# Interface edits in a nanobody against the terminase small subunit

Target, terminase small subunit: MKKTDTKIKNAQKERELIKKDLIEQLNKKGAIQQFYISLVDDYLSLWDMKNALIEDIELRGVSIEWNNGGGQQGRKKNDSIAELNKTNAQMLKILSELGLRGADIKAVEEDEEL

Starting nanobody, numbered sequentially along the chain: EVQLVESGGGLVQAGGSLRLSCAASGSVSEMVGSRWYRQAPGKQRELVASISSDGSTNYVDSVKGRFTISRDNAENTLYLQMNSLKPEDTAVYYCWDILLGDRIRIYWGQGTQVTVSS

The two are predicted to dock like this:
Amino acid sequence: MKKTDTKIKNAQKERELIKKDLIEQLNKKGAIQQFYISLVDDYLSLWDMKNALIEDIELRGVSIEWNNGGGQQGRKKNDSIAELNKTNAQMLKILSELGLRGADIKAVEEDEEL
Amino acid sequence: EVQLVESGGGLVQAGGSLRLSCAASGSVSEMVGSRWYRQAPGKQRELVASISSDGSTNYVDSVKGRFTISRDNAENTLYLQMNSLKPEDTAVYYCWDILLGDRIRIYWGQGTQVTVSS
């Protein structure tokens, strides 16, 4: 499970952009209690996990051979797929708790004069 | 262990200037949502100025053109340049920030007194 140096640098840049964007959105809407800010850390931790799970699926595929060492073998679903789905679901729950789903952002845009 | 420490307050005559500083100590990589608040005796704490992570600034109307918020990201220090001071600017000034480190956390400074005599 190996990333290029360029992939790692790009992921770090994207992570910083996401972090600052989330903080700026919370700041603009006045949702700046420590509880809300701590959820940004949680989101970013899940984002890191999501990228690690995606990398594992890219390297090992969606179907993995198993072998018990005693002549039993076959193929099974890569466990990272289920964990990726759970991680994505939790990330969406955090965005919902922060009020940053599309409907919430729309309310701000409706006040614009353009 | 992370702290915001204000300095630069004091007594100044009307029309004078002060520069407030707020230094972040400890393991901090960046200040990303910096604000100055003030609280005059018997009044509620009010937002004075803010500077976002991209450097965008906002000010309360009563200080526009007189106060300038700035941030030195290399030194993790927030500033408030206060010019043309008036007696109504007399207050305890607090810095407030969203600090990046191992975790993202909100901090208040202890406050610094600014007194503007007529």

All structures and binding outcomes described here were predicted computationally rather than measured.

## 1. G33->I, S53->T, L100->E

In the starting binder, G33 grazed target N27, S53 grazed target K20 and E24, and L100 rested against target K19. With the three edits, predicted affinity increased, and all were carried forward.

Binder I33 packed against target I23 and N27, T53 hydrogen-bonded to target E24, and E100 formed salt bridges with target R15 and K19, despite lying near the target's acidic E16. Fuller packing and polar pairing probably helped, although no single edit could be credited.

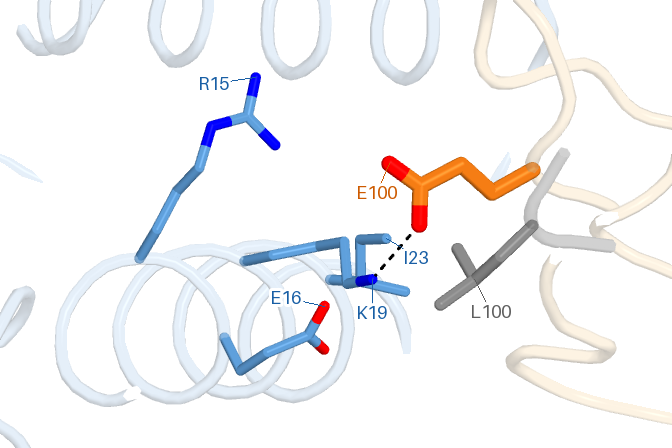
L100->E, with the old side chain in gray, the new one in orange and target R15, E16, K19 and I23 in blue. Here and below, any dashes link polar atoms that lie close in one sampled model; the description keeps to bonds found in a majority of the models.

## 2. V32->Y, I104->T

Binder V32 had touched target I23, while I104 lay against target K19, I37 and D41. In this mutant, the modelled hold on the target was stronger, making it the best design so far.

Binder Y32 spread across target E16, K19, K20 and I23, hydrogen-bonding to E16. Binder T104 still touched target I37 and added hydrogen bonds to target K19 and D41, while its backbone bonded to target Q34. Both side chains combine nonpolar surface with a hydroxyl, which likely suited this partly charged, partly hydrophobic surface.

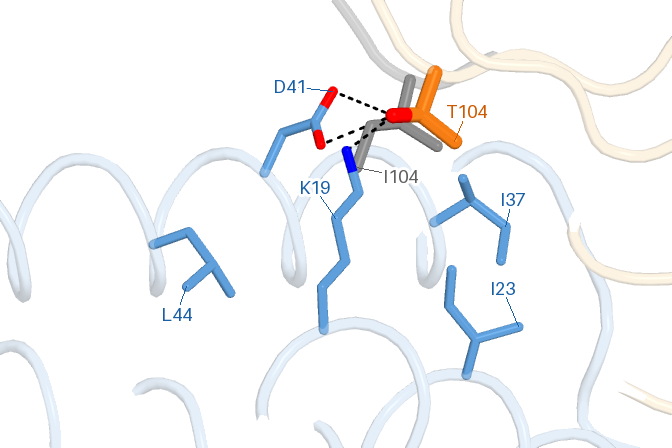
I104->T beside target K19, I23, I37 and D41.

## 3. T53->L, R103->A, T104->I

Binder T53 had hydrogen-bonded to target E24, and T104 to target K19 and D41, the latter only brushed by binder R103. The edits were predicted to be strongly affinity-reducing relative to mutant 2.

No reliable binding arrangement emerged. Losing both hydroxyls may have contributed, although isoleucine at binder position 104 had been compatible with the earlier complexes.

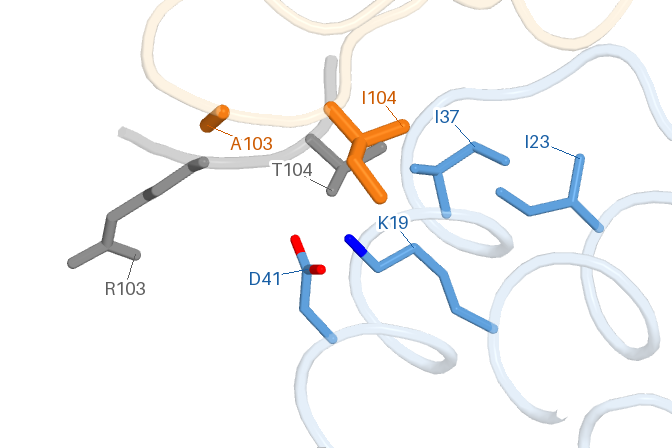
T104->I and R103->A with target K19, I23, I37 and D41.

## 4. S52->I, I106->T

Binder S52 had skimmed target E24 and N27, while I106 nestled against target I32, Q33 and I37. This pair fell far short of mutant 2 in predicted binding.

The binder could not be placed with confidence. Threonine may have weakened a hydrophobic contact, or isoleucine may have crowded a polar site.

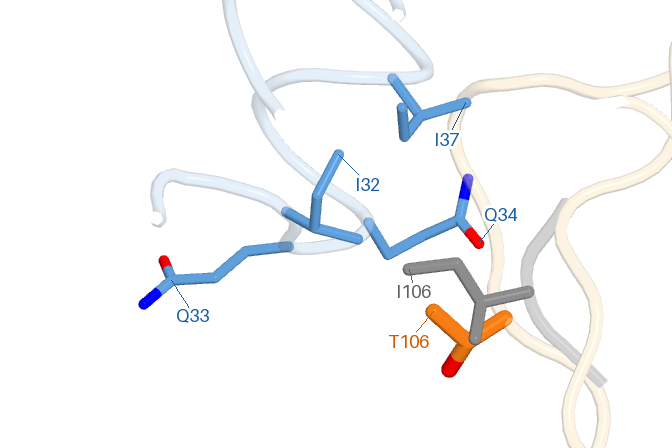
I106->T, overlaid on the earlier design's pose, with target I32, Q33, Q34 and I37.

## 5. T104->I, R105->G

Binder T104 had linked target K19 and D41, and R105 had leaned on target Q34. The computed outcome, against the best design so far, was a large loss of binding.

The bound orientation was uncertain. Beyond the lost hydroxyl, glycine may have loosened the stretch of CDR3, the third binding loop, whose backbone bonded to the target.

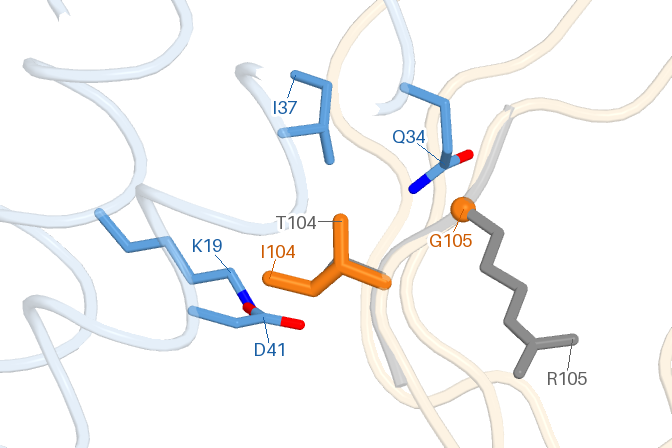
T104->I and R105->G, overlaid on the earlier pose, with target K19, Q34, I37 and D41.

## 6. T53->W, T104->D

The binder's T53 and T104 had supplied hydrogen bonds to target E24 and D41, respectively. The expected effect of replacing them was to weaken binding greatly compared with mutant 2.

No dependable complex was obtained. Aspartate might have been repelled by target D41, and tryptophan was probably a poor substitute for a compact hydrogen-bond donor.

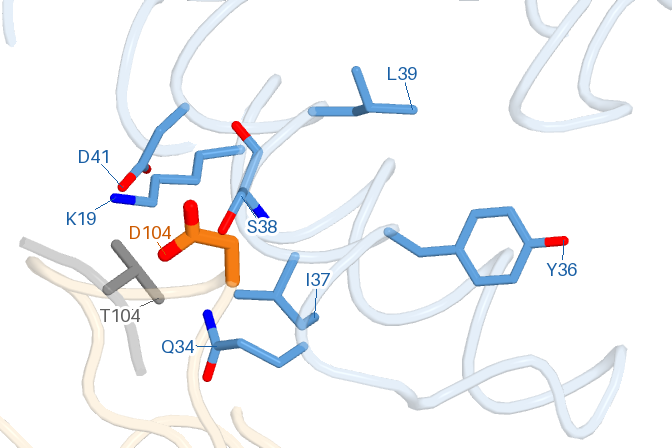
T104->D, superimposed on the earlier pose, with target K19, Q34, I37 and D41.

## 7. T53->F, T104->F, R105->L

Besides their hydrogen bonds, binder T53 had contacted target I23 and T104 target I37, while R105 met target Q34. With these edits, predicted affinity dropped far below that of mutant 2.

The binder's placement was unresolved. Both phenylalanines added bulk and removed hydroxyls, a plausible mismatch with the charged target residues nearby.

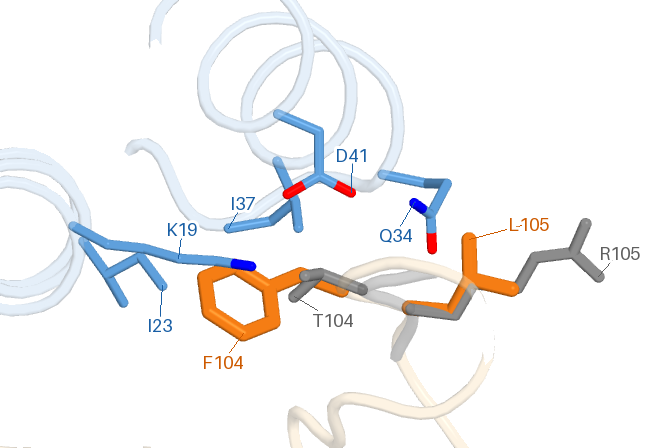
T104->F and R105->L, laid onto the earlier pose, with target K19, Q34, I37 and D41.

## 8. E30->Y, I33->G, I106->N

Binder E30 had formed a salt bridge with target K20, I33 had touched target I23 and N27, and I106 had covered target I32, Q33 and I37. This mutant's modelled grip was much weaker than that of the best design so far.

Binder Y30 touched target K20 without pairing charges, and G33 scarcely reached target N27. Binder N106 kept its backbone bond to target Q34 and contact with I37, but lost target I32 and Q33. Reduced hydrophobic packing likely contributed.

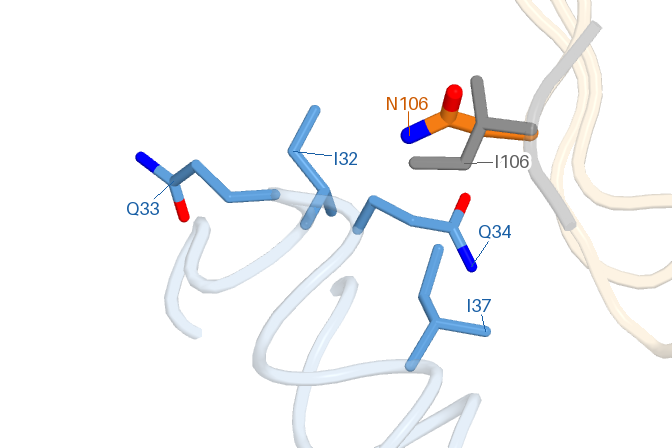
I106->N beside target I32, Q33, Q34 and I37.

## 9. T53->Y, E100->K

Binder T53 had hydrogen-bonded to target E24, and E100 had paired with target K19. The prediction classed these edits as affinity-reducing against mutant 2.

Binder Y53 lay against target K20 and E24 without the hydrogen bonds, and K100 made only marginal contact with target K19. The lost polar bonds apparently outweighed any relief from removing an acid near target E16.

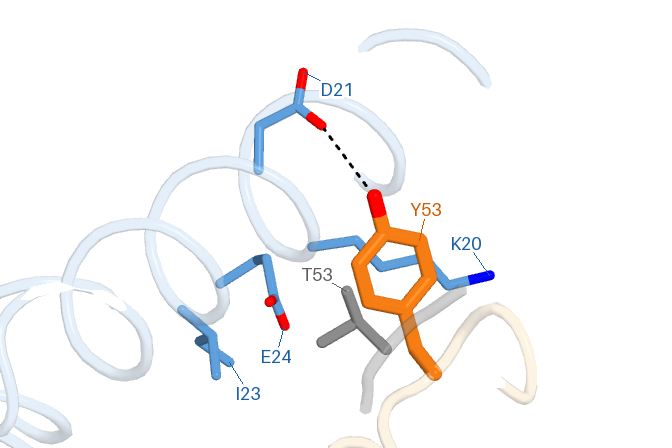
T53->Y beside target K20, D21, I23 and E24.

## 10. Y32->E, S52->R, W96->F

Binder Y32 had spanned target E16, K19, K20 and I23, S52 had brushed target E24 and N27, and W96 had met target I32. The set underperformed mutant 2 by a wide margin in computed binding.

No convincing binding mode was found. Possible causes included reduced aromatic packing, a new acid near target E16 and crowding by arginine.

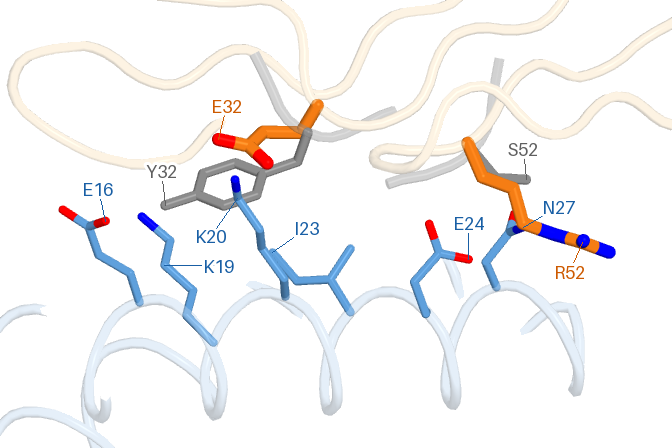
Y32->E and S52->R with target E16, K19, K20, I23, E24 and N27.

## 11. E30->K, R35->Y, I106->G

Binder E30 had paired with target K20, R35 had hydrogen-bonded to target N27, and I106 had contacted target I32, Q33 and I37. Compared with the best design so far, the predicted result was a large loss.

The complex was too uncertain to assign contacts. The edits may have undermined a salt bridge, a hydrogen bond and a hydrophobic contact at once.

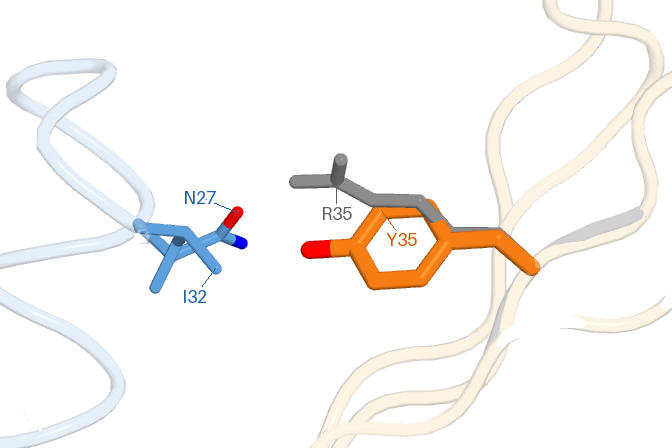
R35->Y, overlaid on the earlier pose, with target N27 and I32.

## 12. S29->T, E30->R

Binder S29 had lacked a consistent partner, while E30 sat near target E16 and paired with target K20. The computed effect was to weaken binding sharply relative to mutant 2.

The binder had no well-defined position on the target. Repulsion between the new arginine and target K20 was plausible, but that edit was not tested alone.

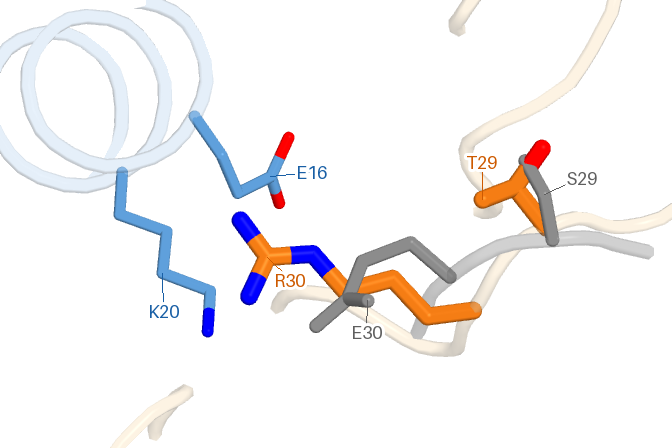
E30->R and S29->T, superimposed on the earlier pose, with target E16 and K20.

## 13. Y32->N, R35->N

Binder Y32 had hydrogen-bonded to target E16 and lain along its helix, while R35 bonded to target N27. With asparagine at both positions, expected affinity decreased greatly from that of mutant 2.

Binder N32 touched only target I23, and N35 had no stable partner. Binder T53 also lost its side-chain bond to target E24. The shorter side chains probably gave up more than a new salt bridge between binder R103 and target D41 could restore.

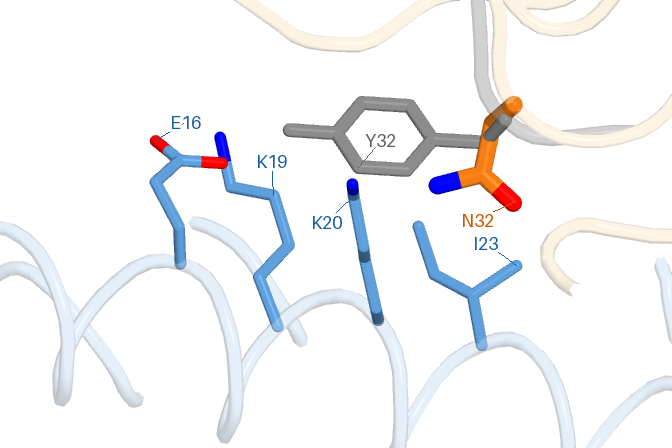
Y32->N beside target E16, K19, K20 and I23.

## 14. M31->N, L99->I

Neither M31 nor L99 of the binder had consistently touched the target. In this mutant, the predicted hold was stronger than in mutant 2, and it became the best design so far.

The new residues made no persistent target contact either, so the contacts did not explain the gain.

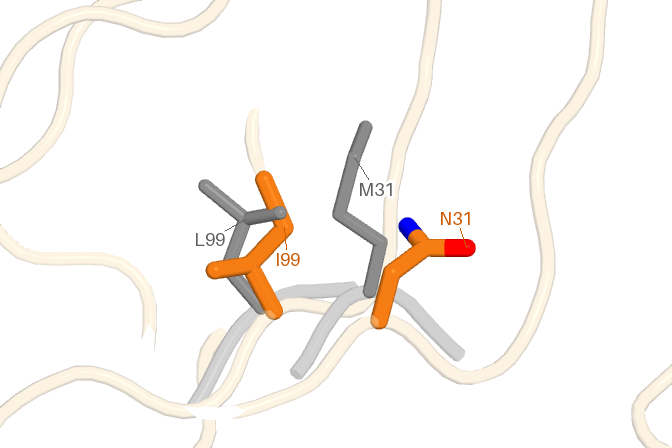
M31->N and L99->I, with no target residue close enough to be drawn.

## 15. S29->T, N31->P, E100->D

Binder S29 and N31 had no regular target partners, whereas E100 formed a salt bridge with target K19. The edits were predicted to be roughly affinity-neutral, and mutant 14 was retained.

Binder D100 preserved that bridge but lay near the target acids E16 and D41. Binder E30 lost its bridge to target K20, while binder S52 and R103 gained hydrogen bonds to target N27 and the target S38 backbone, respectively. These changes may have offset one another.

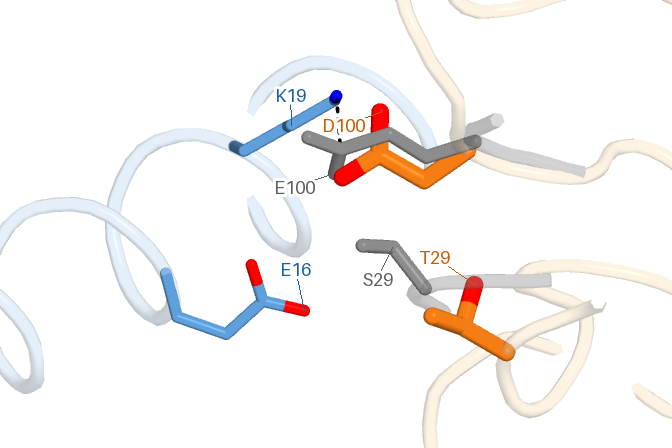
E100->D and S29->T with target E16 and K19.

## 16. Y59->F, R103->H, I106->N

Binder Y59 had made no lasting target contact, R103 had grazed target S38 and D41, and I106 had rested against target I32, Q33 and I37. The set fell far behind mutant 14 in predicted binding.

No trustworthy bound structure emerged. Lost packing at binder position 106 was a likely contributor, as in mutant 8, though neither mutant isolated it.

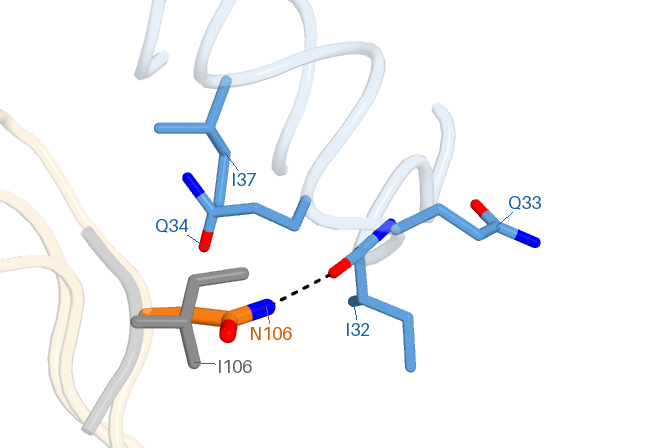
I106->N, laid onto the earlier pose, with target I32, Q33, Q34 and I37.

## The final design and the target's preferences

Mutant 14 was the best overall, with far better predicted binding than the start. It carried M31->N, V32->Y, G33->I, S53->T, L99->I, L100->E and I104->T.

Final sequence: EVQLVESGGGLVQAGGSLRLSCAASGSVSENYISRWYRQAPGKQRELVASISTDGSTNYVDSVKGRFTISRDNAENTLYLQMNSLKPEDTAVYYCWDIIEGDRTRIYWGQGTQVTVSS

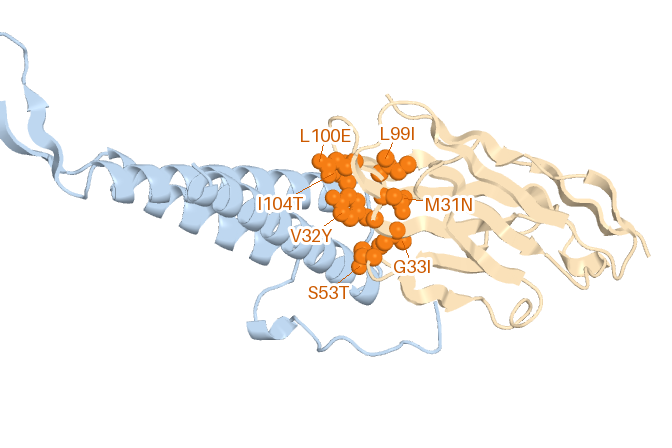
The final complex, with the target in pale blue, the binder in pale orange and side chains differing from the start as orange spheres.

The predictions favored hydrophobic packing bordered by matched polar groups, although grouped edits left each position's role an inference. Binder Y32 and I33 covered target I23, while binder W96, I98 and I106 covered the patch formed by target I32 and I37. Around these, the preferred design placed compact hydroxyl side chains at binder 53 and 104, facing target E24 and the K19/D41 pair. It also had arginine at binder 35 for target N27, an acid at binder 100 for target K19, and CDR3 backbone bonds to target Q34 and D41.

The predictions disfavored binders with large side chains at 53, loss of the hydroxyl at 104, short polar residues at 32, or polar residues or glycine at 106. Mutants with a positive charge at binder 30 or 100 also fared worse, suggesting that acids best suited the sites facing target K19 and K20.